The target is a DNA polymerase beta-like N-terminal domain-containing protein from Chloroflexota, possibly just one domain of it. The binding site is mostly helical and rich in both acidic and basic side chains.

Target sequence: MENAEIAEVFRKIADMLEARKDNVFKIRAYRKAAESIEALNEPLKNFVRADRLREVPGVGTAIAKKISELVSTGKLGFYDRLKTEASGDNTPKPDSKGEKAR

The binder is a nanobody of 120 residues, numbered sequentially along the chain rather than by an antibody scheme.

Starting design: QVQLQESGGGLVQPGGSLRLSCAASGSTSSINNMGWYRQDPGKGRELVALIYDDGYIIYAGSVKGRFTISRDNAKNTVYLEMSSLKPEDTAVYYCNARVRRGILLPEDFWGQGTQVTVSS

The two are predicted to dock like this:
């Protein structure tokens, strides 16, 4: 997966969070991470393999785990859930527990 | 360099409808997504709707179910169909295009804005 493709996922996350008027610091973090990933001069997978994701500006613990999932599997559950919520299938799950949007 | 031209704003009664258009020209082959923002005086621009080159669409919650974004790729034009308009939809509406160019950071281009006024 190219750095630009990974950055686009995080940019779309920031856009979805903005559309739902989520926490501005979260939105900024995802945008900064996308910008930093796209500016890298080497494949992001090298940072994943070397456990160096925290060196990437805007990438804290939560975003680092998401990058690792996306790079390793080609999928990101958090992103897929946000897309489902943004499509207007926004039925609350009152008996659902522990699922956090981040 | 991308230029954006908006049209279709105007004055409309509550419950009415408007269709906004935004035509992109210039270096349009690199456009990754287009969309609409709106701005009240003294506030920042608020996201209204985005449409990506892969067809994915994002709406702000306040307009979902009332507004529809679409794109004509042959004309590099996006449309915003606005229905069930409310006084709180009154704003200047701005077209946005986001362009990606290889390893360069994305670049945003903005139209000059079109006024939408919803008033009885």
């Amino acid at each position: 997966m190219e750095n630009a493709e990974i950055a686009e996922v995080f940019r779309k996350i920031a856009d979805m969070l903005e559309a739902r008027k989520d926490n501005v610091f979260k939105i900024r973090a995802y945008r900064k991470a996308a910008e930093s990933i796209e500016a890298l001069n080497e494949p992001l997978k090298n940072f994943v393999r070397a456990d160096r994701l925290r060196e990437v500006p805007g990438v804290g613990t939560a975003i680092a785990k998401k990058i690792s999932e996306l790079v390793s599997t080609g999928k990101l559950g958090f992103y897929d859930r946000l897309k489902t919520e943004a499509s207007g299938d926004n039925t609350p799950k009152p008996d659902s527990k522990g699922e956090k949007a981040r | 360099q991308v230029q954006l031209q908006e049209s279709g704003g105007g004055l409309v009664q509550p419950g009415g409808s408007l269709r906004l258009s935004c035509a992109a020209s210039g270096s349009t082959s690199s456009i990754n997504n287009m969309g609409w923002y709106r701005q009240d005086p003294g506030k920042g621009r608020e996201l209204v709707a985005l449409i990506y080159d892969d067809g994915y669409i994002i709406y702000a919650g306040s307009v979902k179910g009332r507004f529809t974004i679409s794109r004509d790729n042959a004309k590099n034009t996006v449309y915003l169909e606005m229905s069930s308009l409310k006084p709180e939809d009154t704003a200047v509406y701005y077209c946005n295009a986001r362009v990606r160019r290889g390893i360069l950071l994305p670049e945003d281009f903005w139209g000059q804005g079109t006024q939408v006024t919803v008033s009885s």

Every structure and outcome here is computed, and none has been confirmed by experiment. Each round mutates the best design so far, called the parent, and compares the variant with it.

The first round makes D54S/R98Y. In the binder's CDR2, D54 forms a salt bridge with target K12. In CDR3, R98 bridges to target D15 and lies against R11, close to the positive charges of both R11 and R31. With these mutations in place, the binder is predicted to bind far worse, and the parent stays. The variant finds no reliable binding position. Losing both charge pairs probably outweighs any relief from repulsion, though their shares cannot be separated.

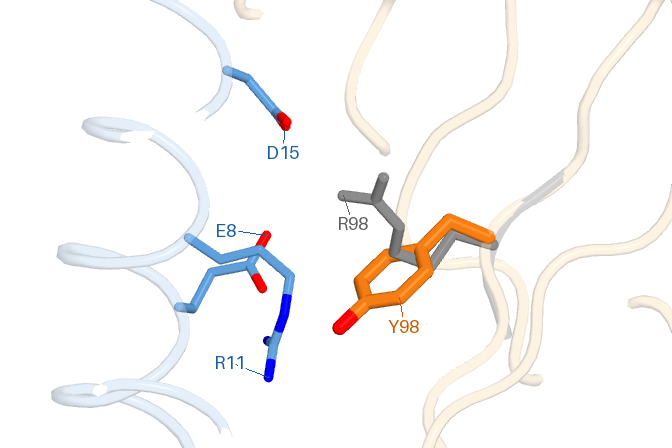
R98Y overlaid on the parent's pose near target E8, R11 and D15, with the old side chain gray, the new one orange and target residues blue. Each close-up shows one of several predicted models, with close polar atoms joined by dashes; the text goes by what most predictions agree on, which may be fewer bonds.

Round two makes D54F/P106A, replacing the partner of target K12 and a CDR3 proline that rests on target R11 and E38. This variant is predicted to bind much less tightly than the parent, and its placement is uncertain. Phenylalanine offers lysine no opposite charge, while alanine gives up the proline's surface and rigidity. Either could be responsible.

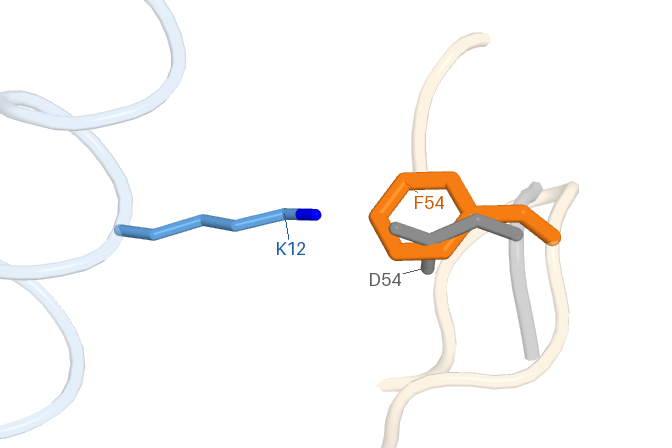
D54F overlaid on the parent's pose beside target K12.

Round three changes two CDR2 tyrosines with Y52W/Y56N. Y52 lies against target K12 and hydrogen bonds to D15, while Y56 touches target M16 and K83 and hydrogen bonds to the K83 backbone. The variant is by far the weaker binder in the prediction, with no trustworthy bound arrangement. Tryptophan is bulkier and lacks the hydroxyl, and asparagine is much shorter than tyrosine, so the fit may suffer at either place.

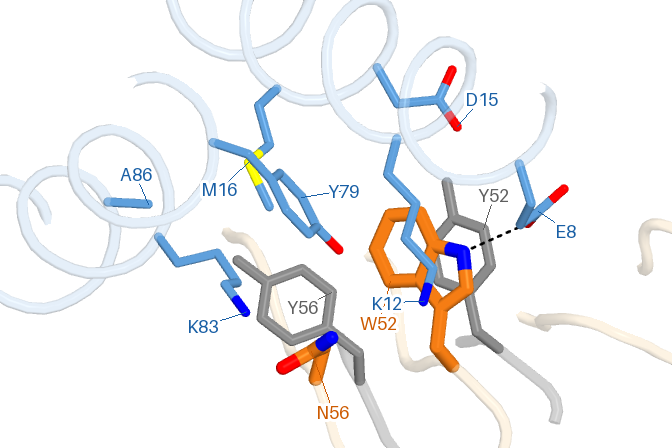
Y52W/Y56N with target K12, D15, M16 and K83.

Round four makes Y52H alone, again replacing the ring that meets target K12 and D15. The mutation is computed to be highly unfavorable for binding, and the complex is no longer well defined. This time the loss belongs to one position. Histidine is aromatic and can hydrogen bond, but it probably lacks the reach to lie along the lysine and also meet the aspartate.

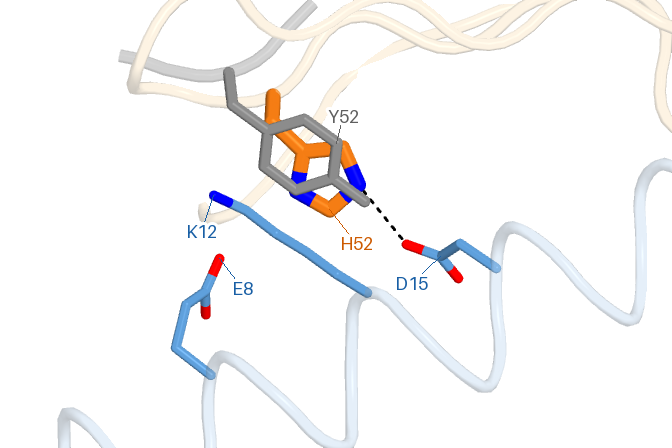
Y52H near target E8, K12 and D15.

Round five makes N32L/Y59M. N32, in CDR1, hydrogen bonds to target E8, and Y59, in CDR2, only grazes target A19. With this pair, the binder is expected to bind about the same, so the parent is retained. L32 merely brushes E8, and M59 stays marginal at A19. The hydrogen bond from N32 appears dispensable, unless the two mutations offset each other.

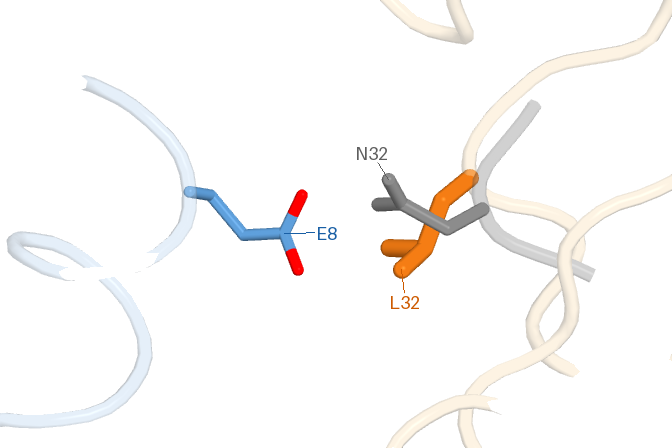
N32L beside target E8.

Round six makes L50V/Y52M in CDR2, where L50 sits against target D15 and Y52 spans K12 and D15. Predicted binding is much looser than the parent's, and no dependable pose emerges. Valine shortens one side chain, and methionine removes the ring and hydroxyl of the other. The result fits a need for tyrosine at 52, but reveals little about L50 by itself.

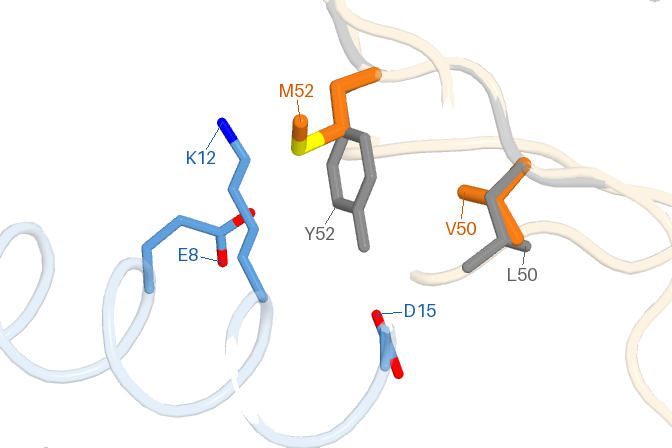
L50V/Y52M overlaid on the parent's pose near target E8, K12 and D15.

Round seven makes Y56K/I58G. Y56 covers target M16 and K83, and its CDR2 neighbor I58 rests on target D15 and M16. The variant is modelled as a far weaker binder and cannot be placed with confidence. Lysine brings positive charge toward target K12 and K83, and glycine removes the nonpolar cover that I58 provides. Both plausibly hurt.

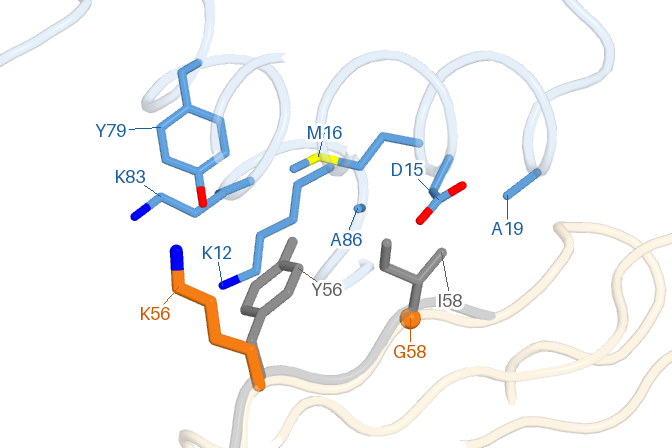
Y56K/I58G overlaid on the parent's pose near target K12, D15, M16 and K83.

Round eight makes D54R, reversing the charge of the residue paired with target K12. The mutation is predicted to be unfavorable for binding, and the parent stands. R54 makes no lasting contact with the target. Since nothing else is mutated, this supports the inference that an acid at 54 earns its place by pairing with the lysine.

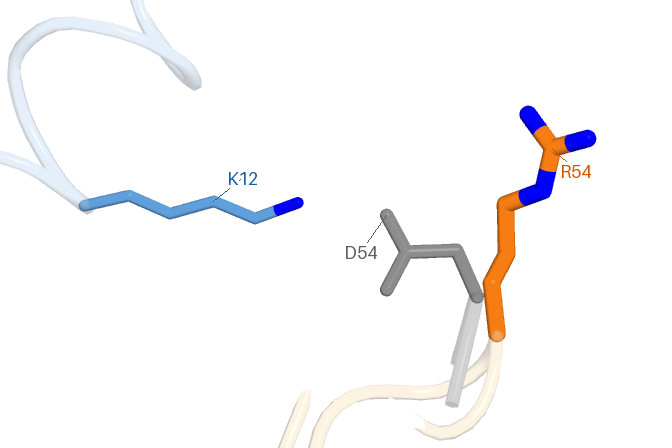
D54R beside target K12.

Round nine makes L105P in CDR3, where the leucine lies against target E35. With proline there, the binder is predicted to bind better, and the variant becomes the parent. P105 only skims target E35 and E38. Elsewhere, the hydrogen bond from binder N32 to E8 and the salt bridge from binder R100 to E38 disappear. The contacts do not explain the gain, although a proline next to P106 may stiffen the loop in a useful shape.

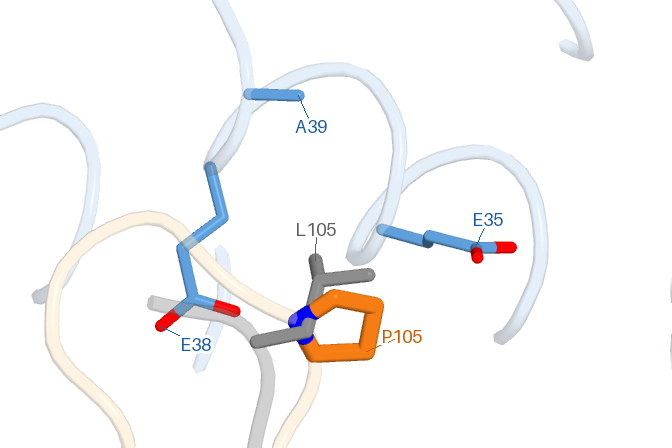
L105P near target E35, E38 and A39.

Round ten makes I58V/P106T. I58 touches target D15 and M16, and P106 now rests on R11. The variant is computed to bind much less tightly than the parent and is set aside. V58 keeps M16 but loses D15, and T106 has only glancing contact with R11 and E38, although binder N32 regains its bond to E8. Thinner packing is a likely cause, but this round cannot say at which position.

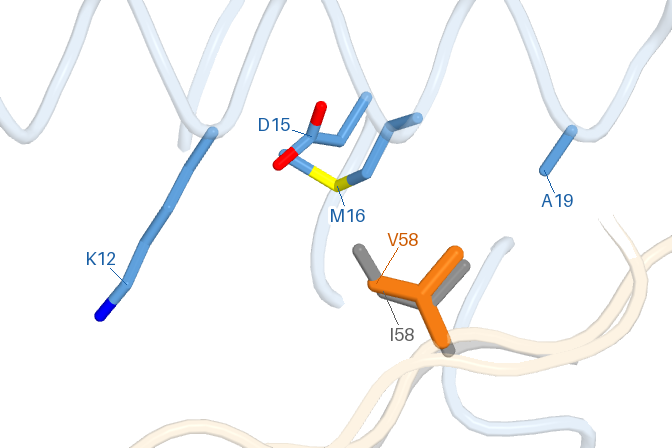
I58V near target K12, D15, M16 and A19.

Round eleven makes I58A/P105T, changing the isoleucine over target D15 and M16 and the proline that skims E35 and E38. Toward the target, this is a much weaker predicted binder, with no convincing pose. Alanine probably leaves a gap over M16, and threonine may loosen CDR3. Every shortening of I58 so far accompanies a large loss, though always alongside another mutation.

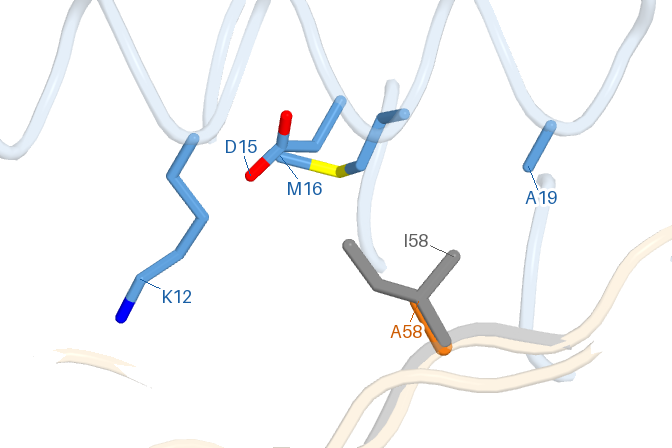
I58A overlaid on the parent's pose near target D15, M16 and A19.

Round twelve makes L104E, at a CDR3 leucine in faint contact with target E38. The mutation is unfavorable for predicted binding and is not kept. E104 has no persistent target partner. Binder N32 recovers its bond to E8, and binder R100 bridges to E38 again while coming near the like charge of R11. An added acid may sit poorly near this acidic stretch of the target and shift the loop, but the contacts do not settle the cause.

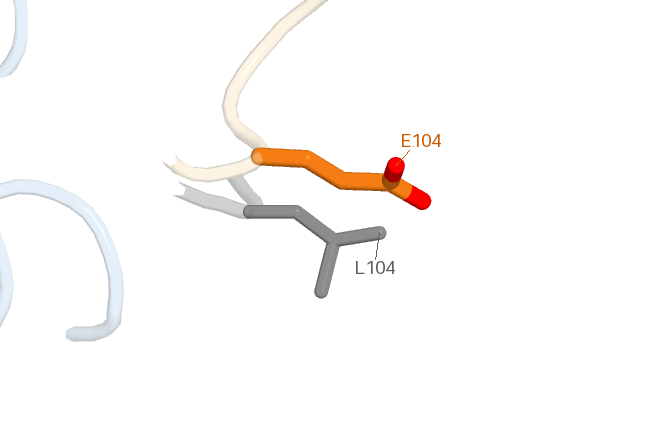
L104E, with no target residue near enough to be drawn.

Round thirteen makes Y56E/I103G. Y56 lies on target M16 and K83, while I103, in CDR3, just reaches target E38 and A39. With both mutations, the binder is expected to bind better, and they are carried forward. E56 lies against target K12, forms a salt bridge with it and hydrogen bonds to Y79, whereas G103 remains peripheral. Binder N32 bonds to E8 again, R98 stops packing against R11, and R100 loses a salt bridge that it makes with E8 in the parent. Another acid beside K12 is an appealing explanation, but the glycine may also contribute by letting CDR3 bend.

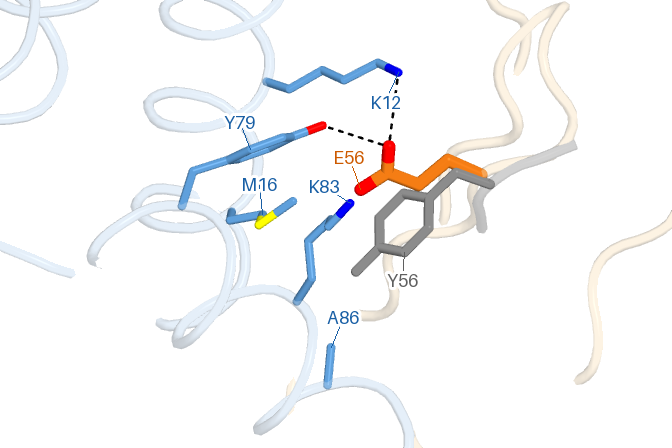
Y56E among target K12, M16, Y79 and K83.

Round fourteen makes P106T alone, replacing the proline that rests on target R11. The variant is predicted to bind about as tightly as the parent, which stays. T106 keeps the contact with R11, so a compact side chain other than proline can apparently serve. This points toward I58V as the costly mutation in round ten, although the parent has changed since then.

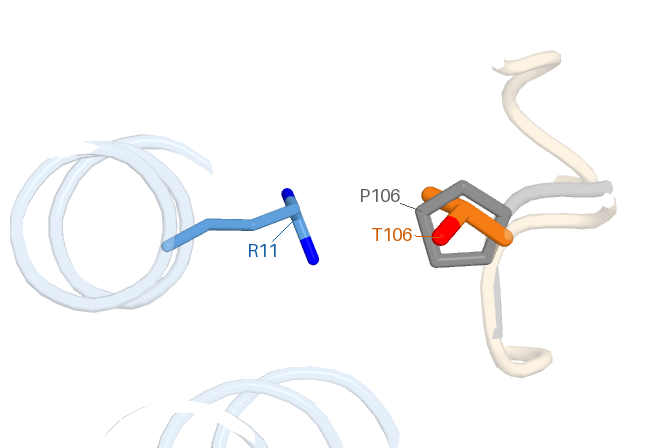
P106T beside target R11.

Round fifteen makes Y52E/D54P. Both original residues engage target K12, and Y52 also hydrogen bonds to D15. The variant comes out as a far weaker binder in the computation, its position on the target unresolved. Glutamate at 52 would face the like charge of D15, and proline at 54 removes a salt bridge while constraining the backbone. Simply placing an acid somewhere near K12 does not seem to be enough.

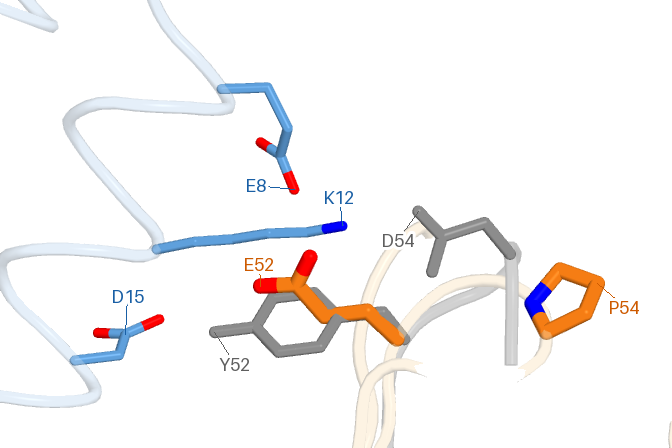
Y52E/D54P overlaid on the parent's pose near target E8, K12 and D15.

Round sixteen makes N32E/E56L. N32 hydrogen bonds to target E8, and E56 pairs with target K12 and bonds to Y79. The combination is predicted to be favorable for binding and becomes the parent. E32 forms a salt bridge with target R11 while lying against the like-charged E8, and L56 nestles against K12 and K83. Binder R100 regains its bridge to E8, binder D53 comes near that same acid, and binder E46 packs less against K21 but keeps its salt bridge. The new charge pairs may outweigh the repulsions, and leucine may suit the hydrocarbon stems of the lysines. Neither mutation can be credited alone, but a charge at 56 is evidently not required.

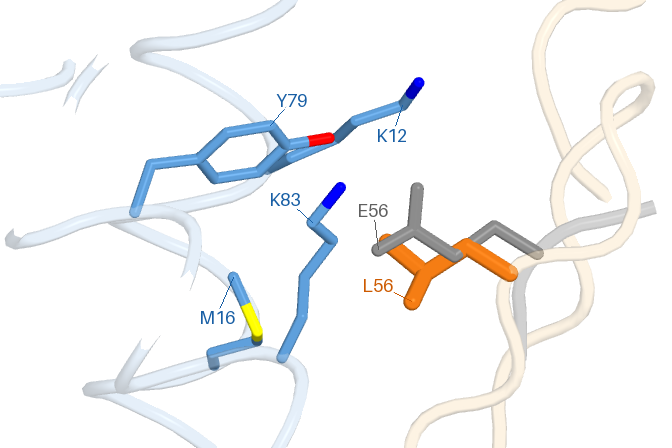
E56L among target K12, M16, Y79 and K83.

Round seventeen makes D54W/L56Y, replacing the acid paired with target K12 and the leucine that touches K12 and K83. With these in place, the binder is predicted to bind far worse, and the parent is kept. No credible complex emerges. Tyrosine at 56 is tolerated in earlier parents, so suspicion falls mainly on the loss of D54, though the two large rings could also crowd each other.

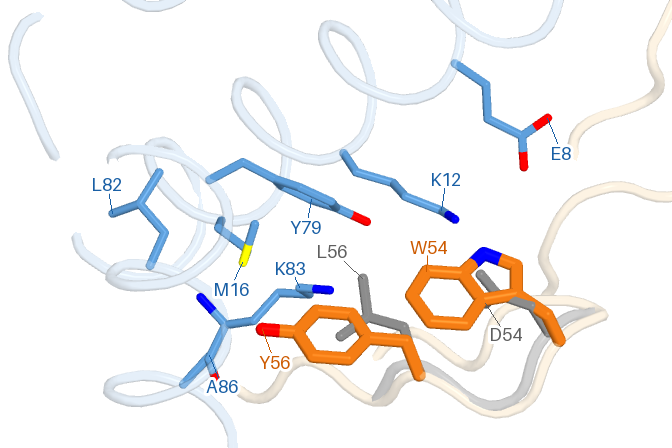
D54W/L56Y overlaid on the parent's pose near target K12, M16, Y79 and K83.

The best design overall is the variant from round sixteen, which differs from the start by N32E/Y56L/I103G/L105P. It is predicted to bind far better than the starting design, and its interface is modelled with confidence.

Final design: QVQLQESGGGLVQPGGSLRLSCAASGSTSSIENMGWYRQDPGKGRELVALIYDDGLIIYAGSVKGRFTISRDNAKNTVYLEMSSLKPEDTAVYYCNARVRRGGLPPEDFWGQGTQVTVSS

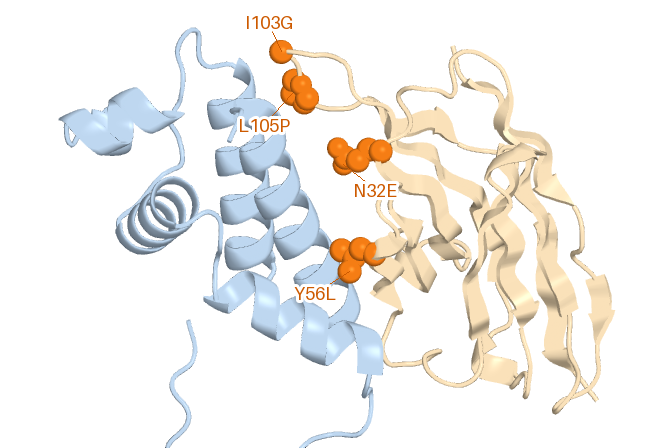
The final complex, with the target pale blue, the binder pale orange and the side chains that differ from the start shown as orange spheres.

The predictions favor a binder whose CDR2 fits closely over target K12, D15 and M16. That means tyrosine at 52 to lie along K12 and bond to D15, aspartate at 54 to pair with K12, and probably a full-sized isoleucine at 58, with L50 alongside. Position 56 is more permissive: leucine, glutamate and tyrosine each appear in a parent, with leucine in the best.

Around this core, the favored design meets the target's charges with opposite ones, pairing binder E32 with R11, R98 with D15, R100 with E8 and framework E46 with K21. The framework also lays L47 on target E18 and A19 and bonds K64 to the backbone of target E85, A86 and D89, although these framework residues are never varied. In CDR3, the predictions favor proline at 105, accept glycine at 103, and allow proline or threonine at 106 against R11. They argue against replacing Y52, removing or reversing the charge of D54, or placing an acid at 104 and, less directly, against shortening I58 or putting lysine at 56.